A surface that mixes exposed β-strands, greasy side chains and charged groups poses an awkward chemical problem: a binder must cover the nonpolar parts while compensating each polar group it strips of water. Such a site, on the UPF0231 protein KPN78578_01240, was the target of an antibody Fv. Every structure and binding effect described here was predicted by computation, not measured.

Target sequence: MDYEFLRDITGVVKVRMSMDHEAIGHWFNEEVKGNLALLDEVEQAARTVKGSERSWQRAGHEYTLWLDGEEVMIRANQLEFSGDEIEEGMSYYDEESLSLCGVEDFLQVVAAYREFMQQR

Starting Fv: VH: EVQLVESGGDLVKPGGSLKLSCAASGFTFGDYFMSWVRQTPDKRLEWVATINDNGDQTYYPDTVKGRFTISRDNAKNTLYLQMSSLKSEDTAMYYCTRKEILKLLLGRDGVYWGQGTSVTVSS VL: NIMMTQSPSSLAVSAGEKVTMNCKSSQSLYISRLEKNDLAWYQQKPGQSPKLLIYWASTRYSGVPDRFTGSGSGTDFTLTISSVQTEDLAVYYCHQGFFNFRQTFGGGTKLEIK

Binder residues carry HC (heavy chain) or LC (light chain), and unprefixed residues belong to the target. Numbering is sequential along each chain rather than following an antibody scheme. Each candidate was built from, and compared with, the best design so far, called the incumbent.

## Candidate 1: two leucines

The HC L106A + LC L34N variant was predicted to bind more weakly than the starting design. HC L106 in CDR-H3 had rested against E71, and LC L34 in CDR-L1 against L98 and L100. Both substitutions removed nonpolar surface, a plausible cost, but the variant had no reliable pose in which to check this.

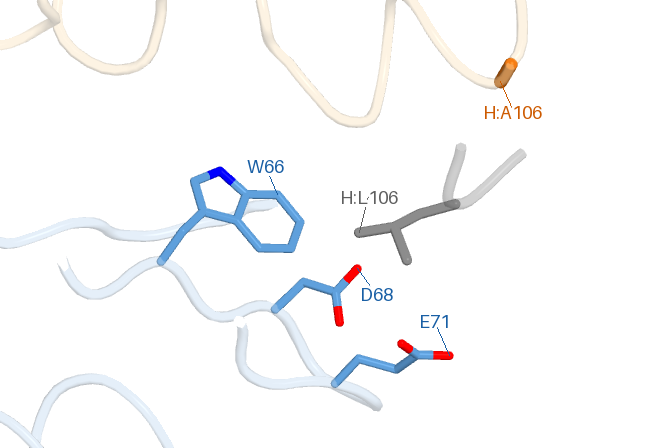
HC L106A overlaid on the earlier pose near W66, D68 and E71, with the old side chain gray, the new one orange and target residues blue. These views use one predicted model apiece and draw its polar contacts as dashes; the text counts only contacts that most of the models share.

## Candidate 2: a swap in CDR-H2

HC N52D+D53N had a favorable predicted effect on binding and became the incumbent. The old residues had only grazed A59 and Q57. In a shifted pose, HC D52 lay against A59 and HC N53 hydrogen-bonded to the Q57 backbone. Asparagine can donate a hydrogen bond where aspartate cannot, which may have helped, though neither substitution was tested alone.

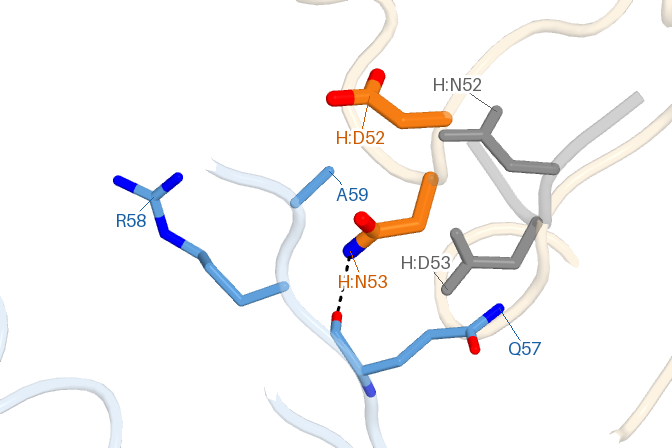
HC N52D+D53N beside Q57, R58 and A59.

## Candidate 3: both CDR3 loops

For HC I101K + LC F99Q, the computed effect was strongly unfavorable. HC I101 had contacted W66 and M73, while LC F99 had covered M73, L79 and L98. No dependable pose emerged, probably because charged and polar replacements suited this hydrophobic patch poorly.

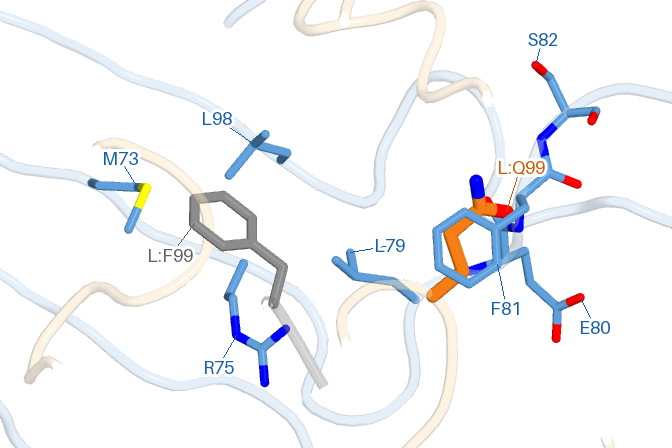
LC F99Q overlaid on the earlier pose near M73, R75, L79 and L98.

## Candidate 4: CDR-H1 and CDR-H2

HC F33I+N54D gave roughly unchanged predicted affinity and was not kept. HC F33 had touched Q57 and A59, whereas isoleucine reached only Q57. HC N54 had brushed E41 and R58, and aspartate found no stable partner. Elsewhere, HC N53 settled against Q57 while HC E100 lost its hydrogen bond to S55, so gains and losses may have cancelled.

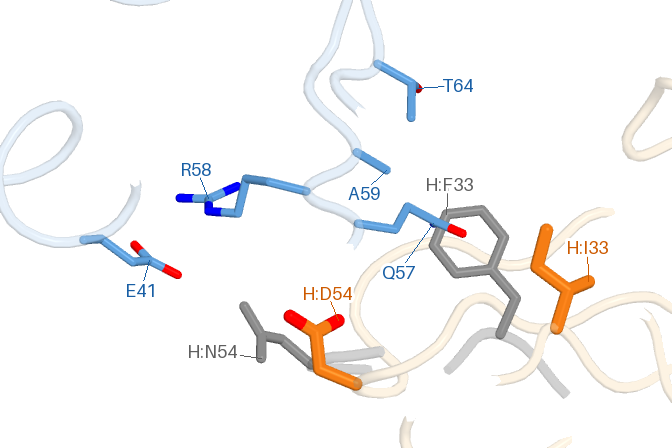
HC F33I+N54D with E41, Q57, R58 and A59.

## Candidate 5: two aromatic rings

With HC D31F+K99Y, the modelled binder held the target much more firmly, and both substitutions were carried forward. HC D31 in CDR-H1 had formed a salt bridge with R54 and touched W56. Phenylalanine traded the bridge for packing across T48, V49, R54 and W56, and its backbone hydrogen-bonded to that of Q57. Nearby, HC Y32 gained a bond to the S55 backbone, and the HC F33 backbone gained one to Q57.

HC position 99 in CDR-H3 only skimmed Q57 before and after. The contacts therefore suggested that the phenylalanine anchored CDR-H1 along the target strand, although the tyrosine's share could not be separated.

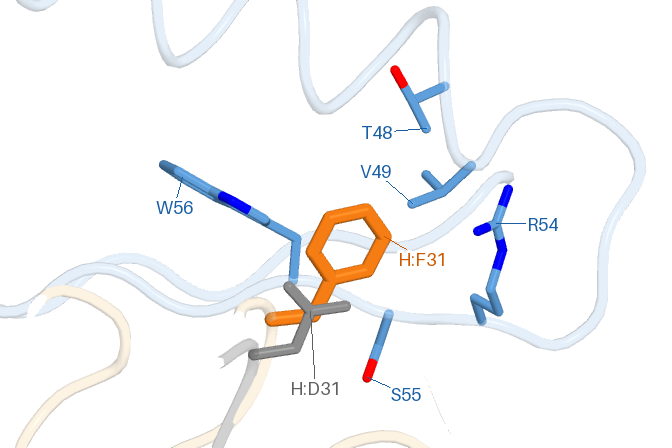
HC D31F among T48, V49, R54, S55 and W56.

## Candidate 6: both CDR1 loops

Prediction placed HC F33Y + LC R33S far below the incumbent, with no trustworthy pose. LC R33 had formed a salt bridge with D20 and hydrogen bonds to the backbones of D20, E95 and L98. Serine lacks the charge and reach for that network. However, the added hydroxyl at HC position 33, whose ring had lain against Q57, R58, A59 and T64, could also have contributed.

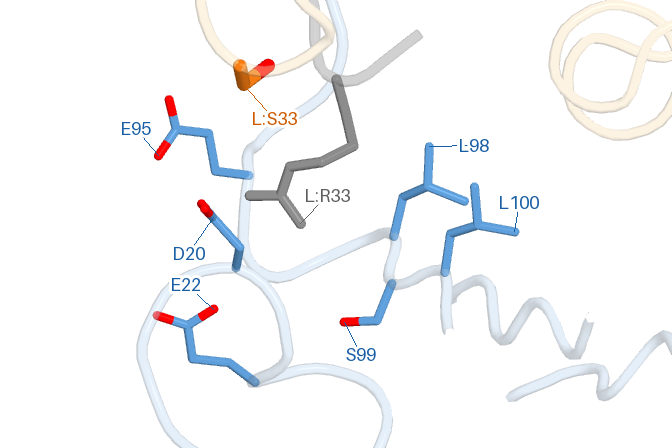
LC R33S with D20, E22, E95 and L98.

## Candidate 7: two tyrosines

The HC N53Y + LC L34Y variant was expected to bind far more weakly than the incumbent. HC N53 had bonded to the Q57 backbone and nestled against Q57 and R58, while LC L34 had met L98 and L100. Bulky rings may have crowded either spot, but the variant could not be placed with confidence.

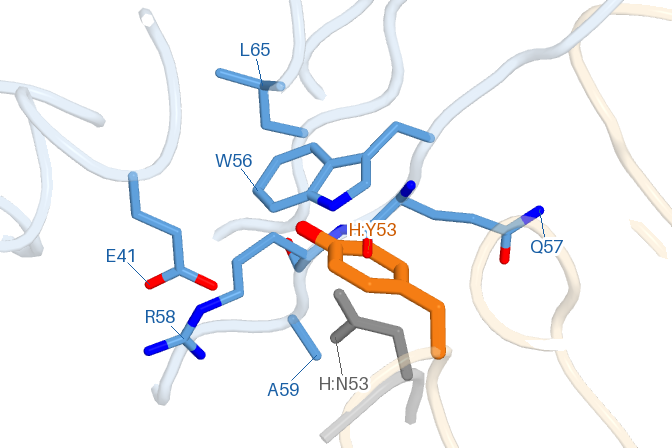
HC N53Y overlaid on the earlier pose near E41, W56, Q57 and R58.

## Candidate 8: an acid in CDR-H3

HC E100D was computed to favor binding and became the incumbent. The glutamate had by then been only loosely in touch with S55 and Q57, whereas aspartate hydrogen-bonded to S55. HC F31 also reached S55, and HC K103 bonded to the E53 backbone. The shorter, less flexible side chain presumably positioned the same charge better.

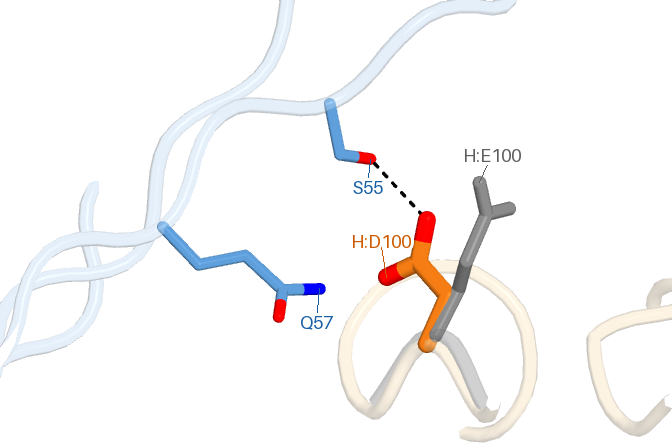
HC E100D beside S55 and Q57.

## Candidate 9: HC position 33

On its own, HC F33I had a favorable predicted effect and was kept. Isoleucine gave up the ring's contacts with R58 and T64 but retained Q57, A59 and the backbone hydrogen bond. HC N53 and HC N54 both gained hydrogen bonds to R58, suggesting that the smaller residue made room for them. The different result in candidate 4 could have reflected either the accompanying HC N54D or the earlier background.

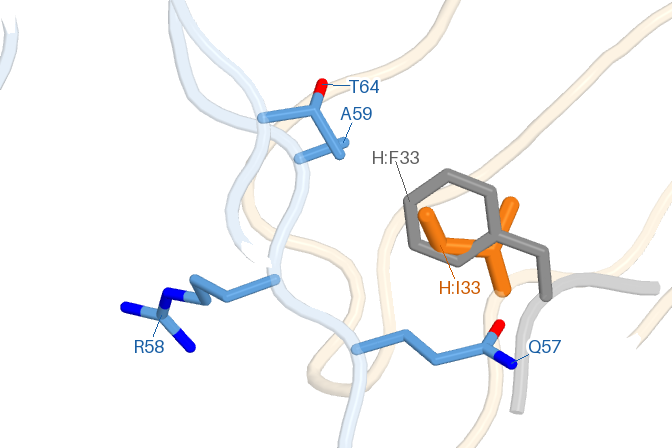
HC F33I with Q57, R58, A59 and T64.

## Candidate 10: two isoleucines

HC L102I + LC D38I brought a large loss of predicted affinity. HC L102 in CDR-H3 had spanned W66, L67, D68 and M73, but its β-branched isomer kept only W66 and M73. In CDR-L1, replacing LC D38 removed a hydrogen bond and packing with Y93. HC I101 also lost W66, and a new bond from HC D100 to W66 apparently did not compensate. Either substitution could have been responsible.

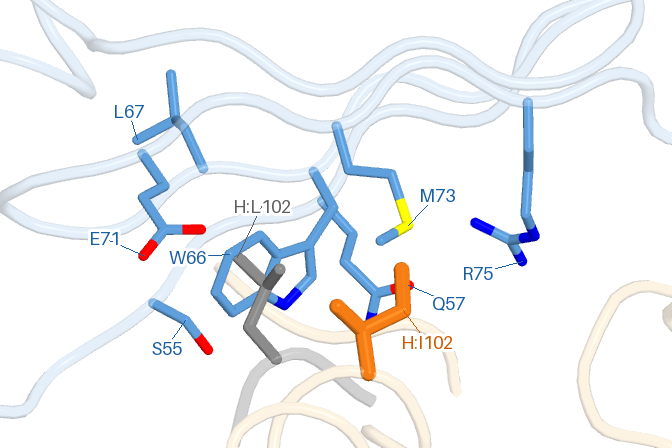
HC L102I near W66, L67, E71 and M73.

## Candidate 11: small polar residues

With HC N54T + LC S28D, the binder was predicted to hold the target less firmly. Threonine touched R58 without the asparagine's hydrogen bond, and HC N53 lost its own bond to R58. LC position 28 in CDR-L1 remained marginal, near Y93, so disruption around R58 seemed the likelier cause.

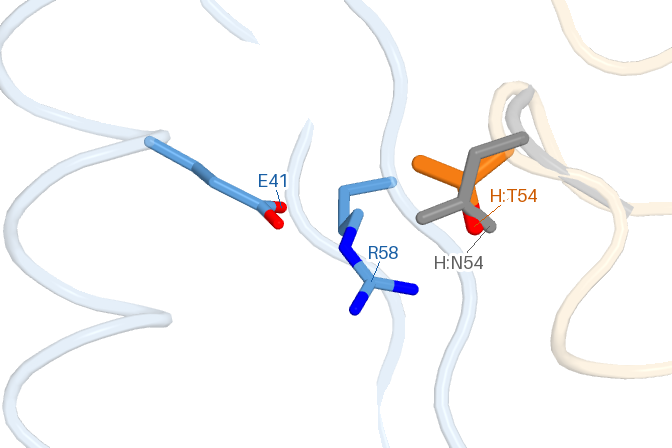
HC N54T beside E41 and R58.

## Candidate 12: a lysine in CDR-H3

Modelling ranked HC K103H below the incumbent. Histidine preserved the hydrogen bond to the E53 backbone but not the lysine's packing against that residue. CDR-H1 also lost packing with S55 and A59, a more distant change that the local contacts did not explain.

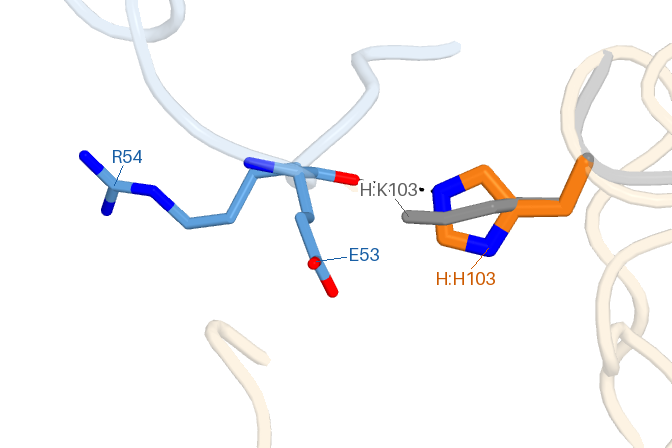
HC K103H beside E53 and R54.

## Candidate 13: HC position 31

The HC F31P variant was expected to show much weaker binding than the incumbent. Packing against T48, V49, R54, S55 and W56 vanished, the pose moved, and HC positions 31 and 33 both lost their backbone bonds to Q57. Proline has neither an aromatic ring nor a backbone NH, and it restricts loop shape, so it probably undermined packing and strand pairing together.

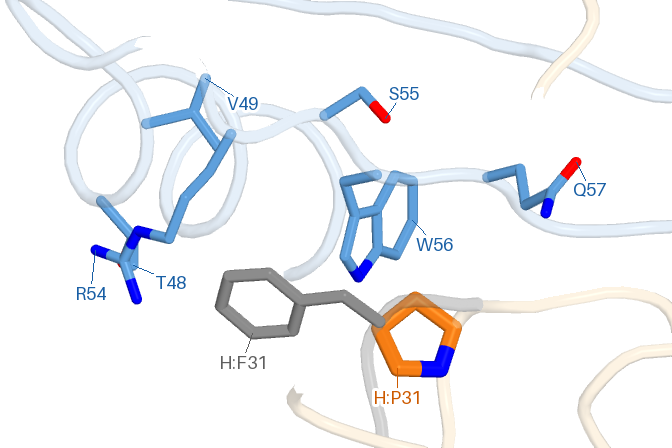
HC F31P with T48, V49, R54, W56 and Q57.

## Candidate 14: neighbors in CDR-H1

HC Y32N+I33M had an unfavorable predicted effect. HC Y32 had bonded to the S55 backbone and lain against S55 and Q57, which asparagine scarcely reached. Methionine retained the Q57 contacts but lost A59. Thinner coverage of the strand was a likely reason.

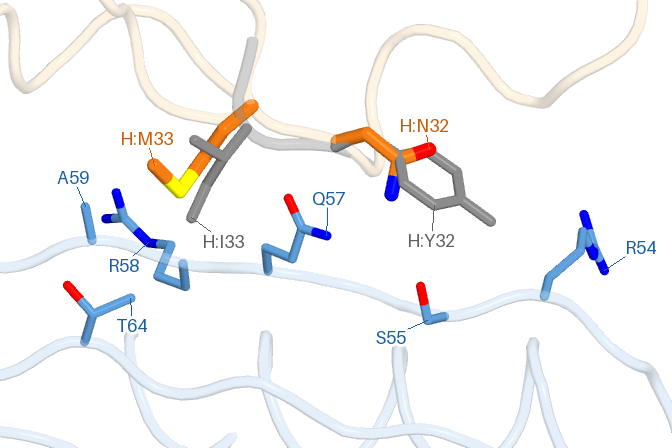
HC Y32N+I33M near S55, Q57, R58 and A59.

## What the predictions favored

Candidate 9 was the best design overall, with predicted binding far better than the start. It carried HC D31F+F33I+N52D+D53N+K99Y+E100D and an unchanged light chain, and its interface was modelled with confidence.

Final Fv: VH: EVQLVESGGDLVKPGGSLKLSCAASGFTFGFYIMSWVRQTPDKRLEWVATIDNNGDQTYYPDTVKGRFTISRDNAKNTLYLQMSSLKSEDTAMYYCTRYDILKLLLGRDGVYWGQGTSVTVSS VL: NIMMTQSPSSLAVSAGEKVTMNCKSSQSLYISRLEKNDLAWYQQKPGQSPKLLIYWASTRYSGVPDRFTGSGSGTDFTLTISSVQTEDLAVYYCHQGFFNFRQTFGGGTKLEIK

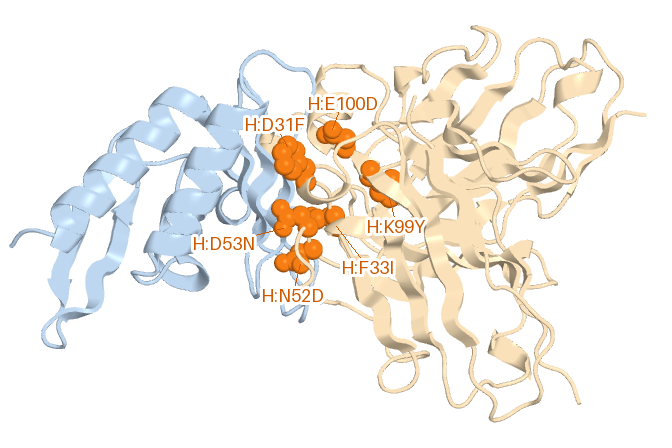
The final complex, with the target pale blue, the binder pale orange and side chains that differ from the start shown as orange spheres.

The predictions favored a binder that followed the target from S55 to A59 with backbone hydrogen bonds and close packing. That meant aromatic rings at HC positions 31 and 32, a compact isoleucine at HC position 33, asparagines at HC positions 53 and 54 for Q57 and R58, a short acid at HC position 100 for S55, and lysine at HC position 103 beside E53.

They also favored keeping hydrophobic HC I101, HC L102, LC L34 and LC F99 over W66, M73 and L98, with LC R33 facing D20 and LC D38 facing Y93, although this evidence came only from paired substitutions. The changes to avoid were proline at HC position 31 and, less certainly, polar residues over the hydrophobic patch, extra bulk at HC position 53 or LC position 34, and removal of established side-chain hydrogen bonds.